A nanobody against a methionine-tRNA ligase

A proline sat in the middle of this site, its small nonpolar ring flanked by charged side chains and threonines from the surrounding strands and loops. The target was methionine-tRNA ligase from Candidatus Roizmanbacteria, possibly just one domain of it, and the binder was a nanobody of 112 residues. Every structure and every effect on binding described here was computed, and none was measured.

Target sequence: MDKNTIGFKDFEKLDLRIGEVKDATPVEGSRKLMMLTVDFGTYREPATILAGILEIYNKEDVVGKKFIFVANLEPKEMAGALSNGMMLAADVENEPFLLEVPQKLANGSQVC

Starting nanobody: EVQLVESGGGLVQAGGSLRLSCVASGIIVSKNQLAWYRQPPGNERDWVATIINELLFYADSVKGRFTVSRDNAKNTLYLQMNSLEPEDTATYYCWDNNNRIWGQGTLVTVSS

Residues are numbered sequentially along each chain, without an antibody numbering scheme. In the starting model, the target's proline, P46, was surrounded by the binder's framework residue W47 and by T50, I52 and F57 from CDR2. W47 also lay against the target's R44 and E45. The binder's Q33, in CDR1, made a hydrogen bond to the target's T48, while framework residue Y37 made one to E45 and framework residue D60 rested on T42. Each mutant was made from the running best and compared with it.

1. The first replacement was F57->Y, in CDR2, where the phenylalanine ring lay across the target's K22, T37, D39 and P46. In the computational screen, it was predicted to weaken binding greatly. The mutant could not be placed reliably on the target, so there were no new contacts to read. Tyrosine adds only a hydroxyl, which suggests that the tip of the ring had little room or no suitable hydrogen-bonding partner.

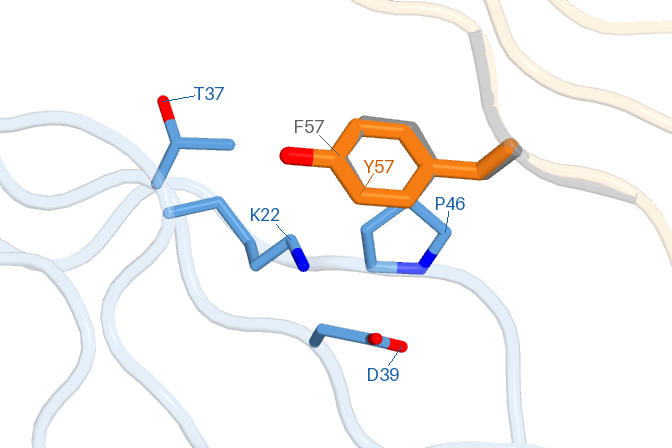
F57->Y laid onto the earlier design's pose, with the old side chain in gray, the new one in orange and the target's K22, T37, D39 and P46 in blue. Here and below, any dashes link polar atoms that lie close in one sampled model; the discussion ignores those that don't recur across predictions.

2. F57->W put a larger aromatic in place of the same ring, which touched the target's K22, T37, D39 and P46. The predicted call was worse. Again no trustworthy pose emerged. Tryptophan and tyrosine both add bulk and a polar group, and either feature may have suited this spot poorly.

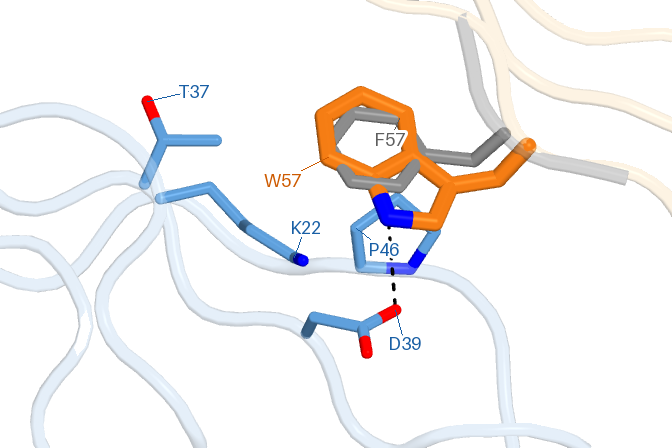
F57->W beside the target's K22, T37, D39 and P46.

3. R100->M changed a CDR3 arginine that only grazed the target's P75 and N84. Predicted affinity was about the same as that of the running best. The methionine settled against P75 and L82, a reasonable match for a flexible nonpolar side chain, but those contacts brought no clear benefit here. The starting design remained the running best.

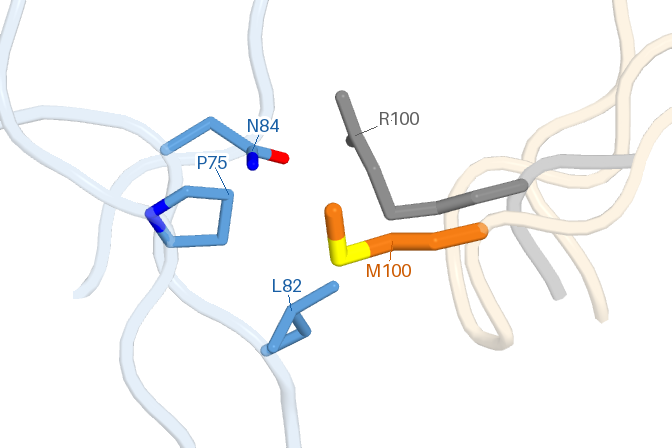
R100->M with the target's P75, L82 and N84.

4. I52->V and L55->V shortened two CDR2 side chains together. I52 had rested on the target's T37 and P46, and L55 on K22 and T37. The computed verdict was a large loss, and the model found no dependable way to seat the binder. Each valine has one carbon fewer than the residue it replaced, so the pair may have fallen short of the surface around T37. This mutant could not show which replacement mattered more.

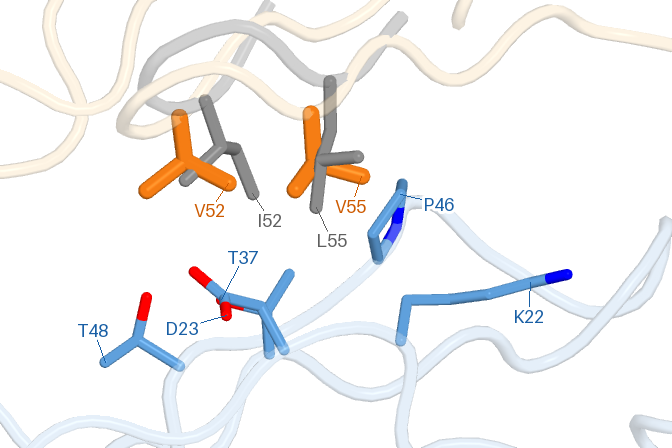
I52->V and L55->V near the target's K22, D23, T37, P46 and T48.

5. T50->V replaced a CDR2 threonine that sat against the target's P46. With the valine in place, the binder was predicted to outbind the running best. V50 touched the same proline. The two side chains have nearly the same shape, with a methyl in valine where threonine has a hydroxyl, and a proline ring offers that hydroxyl no hydrogen bond. The gain probably came from making an existing contact fully nonpolar. V50 was carried forward.

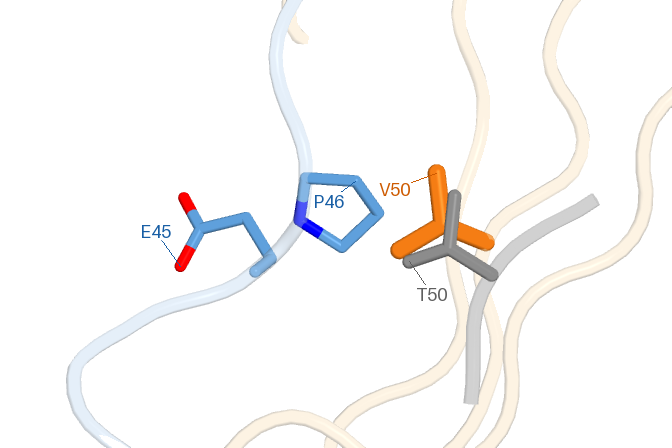
T50->V next to the target's E45 and P46.

6. N53->G in CDR2 was paired with R100->M in CDR3. N53 had brushed the target's M35, and R100 now lay against P75. On this prediction, the pair would make binding stronger. M100 reached both P75 and L82, G53 had no lasting contact with the target, and the binder's L55 gave up a contact with the target's D23. Methionine may have covered the nonpolar patch better, and glycine may have eased the turn in CDR2, but this mutant did not separate the two. Both were carried forward.

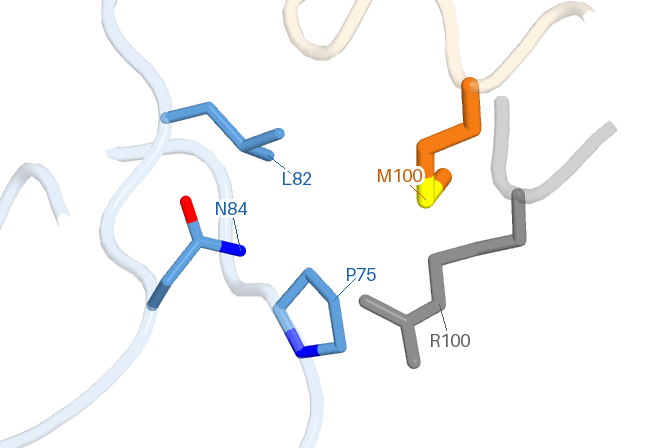
R100->M with the target's P75, L82 and N84.

7. F57->Y was tried on the updated binder, where F57 still touched the target's K22, T37, D39 and P46. The screen predicted weaker binding. Y57 kept T37 and P46 but lost K22 and D39. Nearby, the binder's I52 came away from T37 and P46, and its L55 from K22. New contacts from the binder's Q33 to T48 and L82, and from V50 to E45, evidently did not compensate. The added hydroxyl seems to have disturbed the fit of the whole CDR2 cluster.

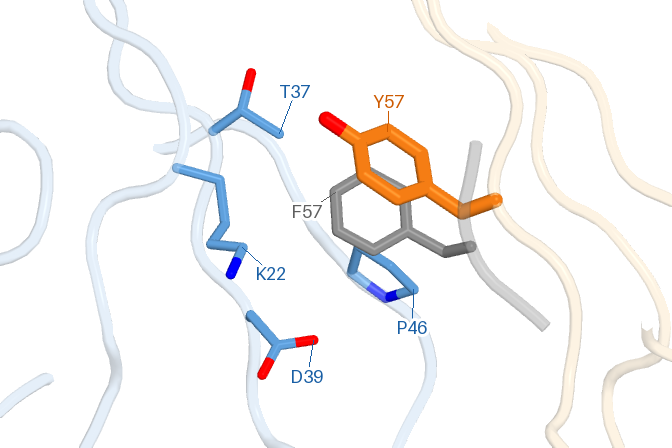
F57->Y beside the target's K22, T37, D39 and P46.

8. I52->V was made alone, trimming the isoleucine that rested on the target's T37 and P46. The predicted call was far worse. V52 made only glancing contact with T37 and T48 and no longer reached P46. Isoleucine's extra carbon was probably needed to fill this space, and its removal could have been enough to explain mutant 4.

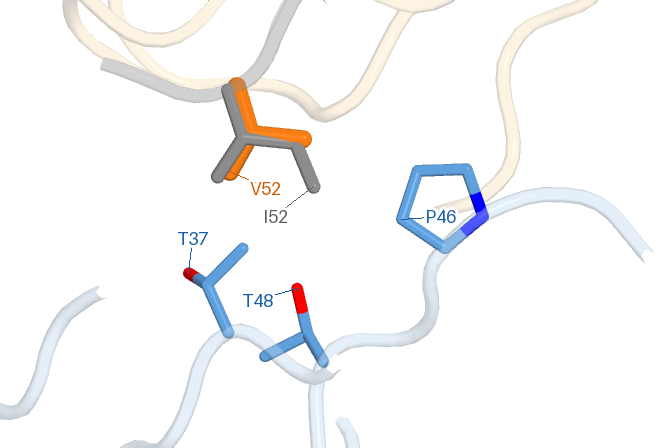
I52->V with the target's T37, P46 and T48.

9. V50->T and M100->R restored two starting residues while keeping G53. V50 had been touching the target's P46, and M100 its P75 and L82. Predicted affinity fell sharply relative to the running best. T50 still met P46, but R100 only skimmed P75 and N84, and the binder's I52 lost hold of T37. Putting polar groups back against two nonpolar surfaces was the likely cost, and G53 could not sustain the earlier gains by itself.

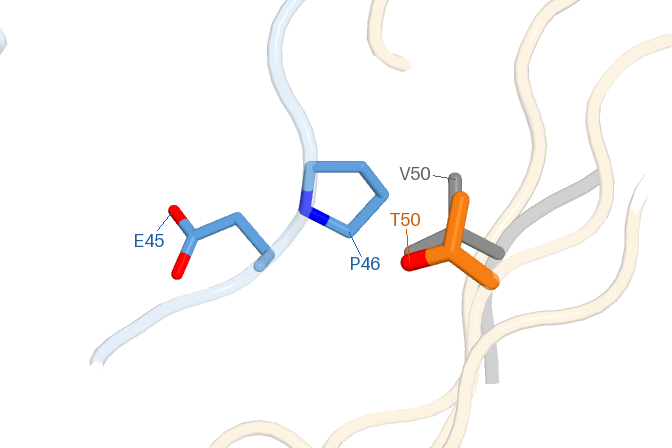
V50->T next to the target's E45 and P46.

10. N97->R lengthened a CDR3 residue that had been in faint contact with the target's L82 and N84. The computed verdict was neutral. R97 made a hydrogen bond to the backbone of the target's P46, while the binder's I52 lost its contact with that proline. One interaction may simply have offset the other, and the running best kept N97.

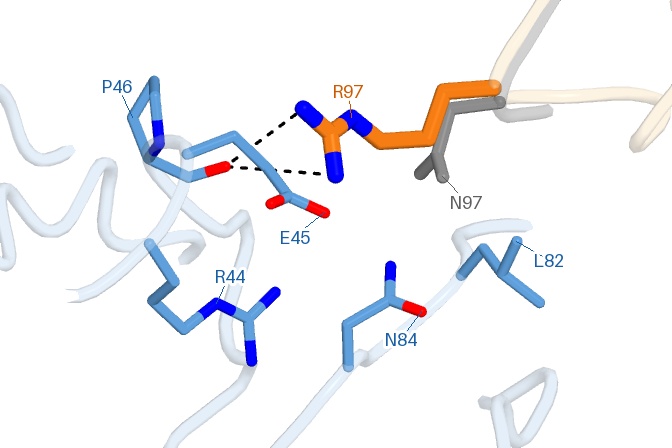
N97->R among the target's R44, E45, P46, L82 and N84.

11. L55->I and N97->Y were made together. L55 had leaned on the target's K22 and T37, and N97 had grazed L82 and N84. With both in place, the binder was predicted to underperform the running best by a wide margin. I55 touched K22 and D23 but not T37, and Y97 passed lightly over E45, P46, L82 and N84. Isoleucine branches closer to the backbone than leucine, which may have cost it the reach to T37, though the bulky tyrosine could also have been responsible.

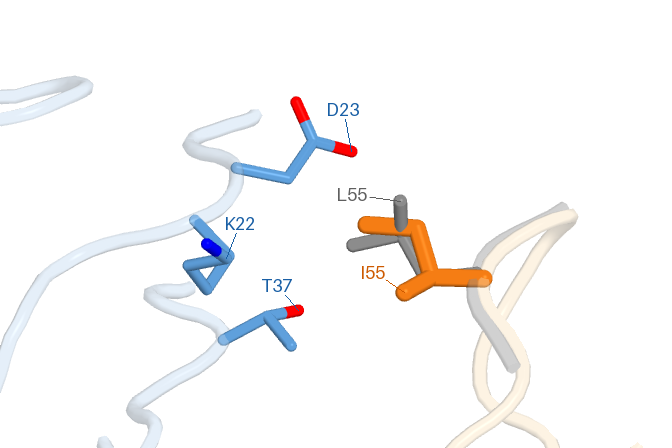
L55->I near the target's K22, D23 and T37.

12. I52->L, L55->G and N97->D altered residues that touched, respectively, the target's T37 and P46, its K22 and T37, and, lightly, its L82 and N84. On this prediction, the trio would make binding much weaker. No credible pose was found. The mutant reshaped one nonpolar side chain, removed another and put a negative charge within possible range of the target's E45, so the cause could not be pinned on any one replacement.

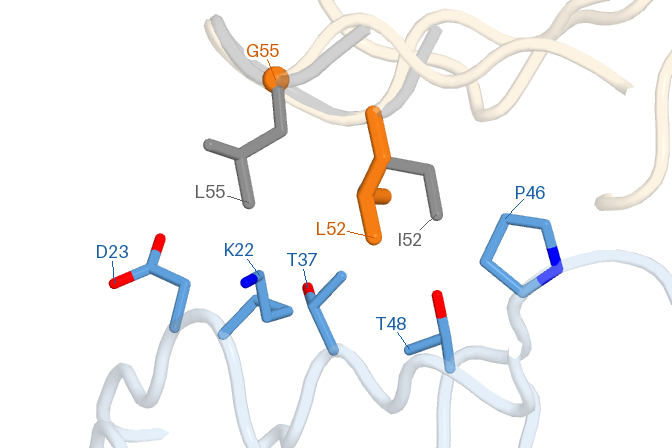
I52->L and L55->G laid onto the earlier design's pose, with the target's K22, D23, T37, P46 and T48.

13. M100->R was made alone, replacing the methionine that lay on the target's P75 and L82. In the screen, it was predicted to weaken binding. R100 kept P75 but lost L82. This isolated a contribution from methionine, probably its coverage of the leucine. The same two residues had come out about even in mutant 3, so the advantage seems to have depended on the rest of the binder. The drop was also smaller than in mutant 9, consistent with V50 contributing too.

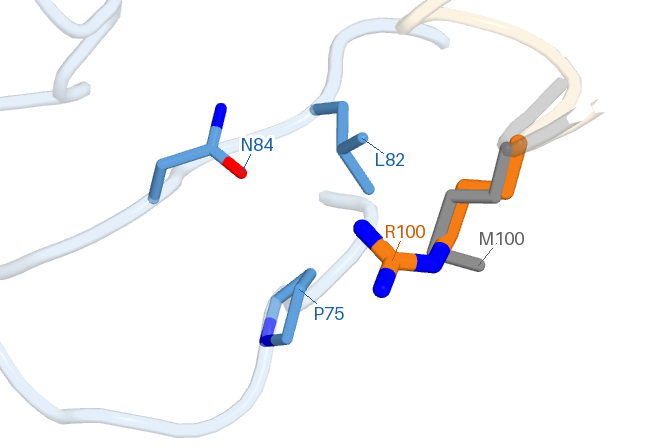
M100->R with the target's P75, L82 and N84.

14. I52->Y put an aromatic ring where isoleucine met the target's T37 and P46. The predicted call was far worse, and the binder's position on the target became uncertain. Taken with the valine result, this suggested a space of narrowly defined size, which a smaller side chain left unfilled and a much larger one overcrowded.

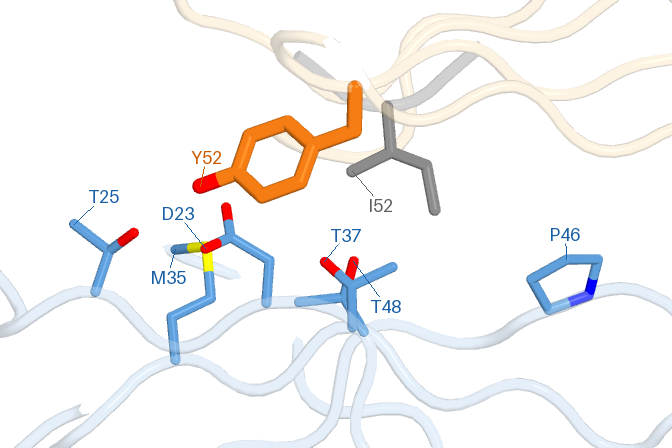
I52->Y among the target's D23, T25, M35, T37, P46 and T48.

15. E54->D in CDR2 was combined with W95->K and N97->R in CDR3. Neither E54 nor W95 had a persistent contact with the target, and N97 just brushed L82 and N84. Predicted affinity rose above that of the running best. R97 again bonded to the backbone of P46 and this time also formed a salt bridge with the target's E45. The binder's Y37 gained packing against E45, and its I52 against T48, while D54 and K95 made no regular contact. Since N97->R alone had been neutral, the other replacements may have helped position the arginine or improved the charge balance near E45, but credit belonged to the set. All three were carried forward.

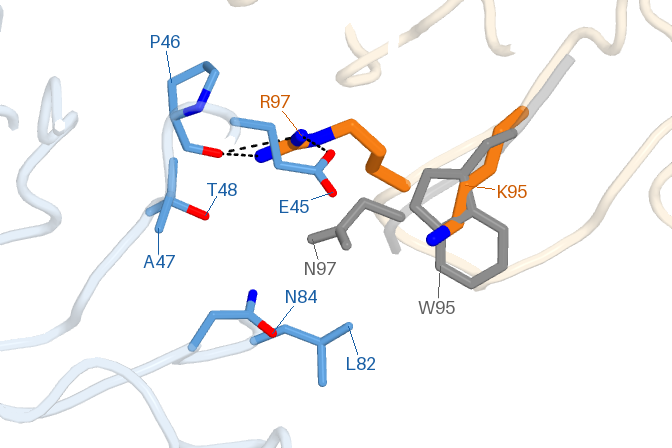
N97->R and W95->K with the target's E45, P46, A47, T48, L82 and N84.

16. L55->N put a polar side chain of similar size in place of the leucine resting on the target's K22 and T37. The computed verdict was a large loss. N55 instead lay against the target's D23 and made a hydrogen bond to it. The binder's F57 lost D39, and its R97 lost the salt bridge to E45 and sat near the like-charged R44. A new hydrogen bond from the binder's N98 to the target's E77 did not make up for this. Leucine's nonpolar contacts had probably helped hold the wider interface in place.

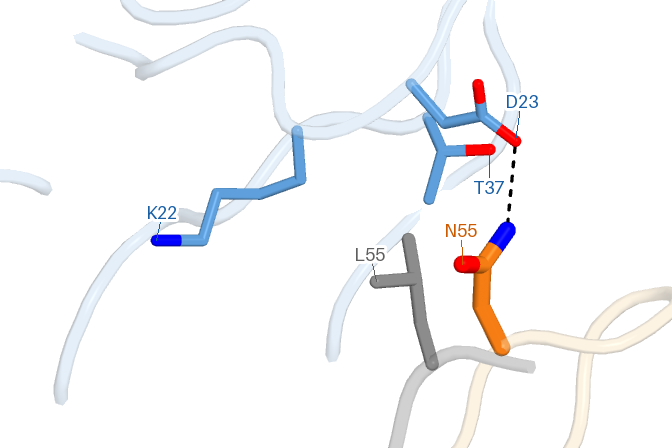
L55->N near the target's K22, D23 and T37.

The best design overall was mutant 15, carrying T50->V, N53->G, E54->D, W95->K, N97->R and R100->M. It was predicted to bind far better than the starting nanobody, and its interface was modelled with confidence.

Final nanobody: EVQLVESGGGLVQAGGSLRLSCVASGIIVSKNQLAWYRQPPGNERDWVAVIIGDLLFYADSVKGRFTVSRDNAKNTLYLQMNSLEPEDTATYYCKDRNNMIWGQGTLVTVSS

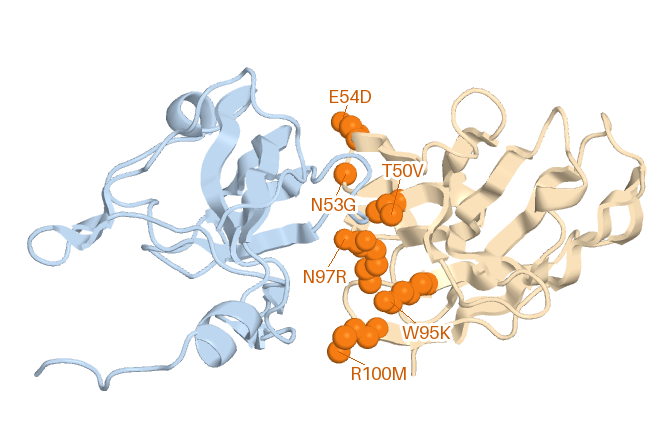
The whole final complex, with the target in pale blue, the binder in pale orange and the side chains that differ from the start as orange spheres.

For this target, the predictions favored a closely fitted nonpolar surface over its P46, T37 and K22. On the binder, that meant valine at 50, isoleucine at 52, leucine at 55 and phenylalanine at 57, with methionine at 100 covering the target's P75 and L82. The binder's Q33, Y37, W47 and D60 remained at the interface, though none was tested by replacement. Arginine at 97 supplied polar links to the target's E45 and the backbone of P46, with a predicted gain only in the company of D54 and K95. The predictions argued against shrinking or greatly enlarging the side chain at 52, adding bulk or a polar group at 57, and returning threonine to 50 or arginine to 100. They also argued against trading the leucine at 55 for a polar residue, even one that made a new hydrogen bond.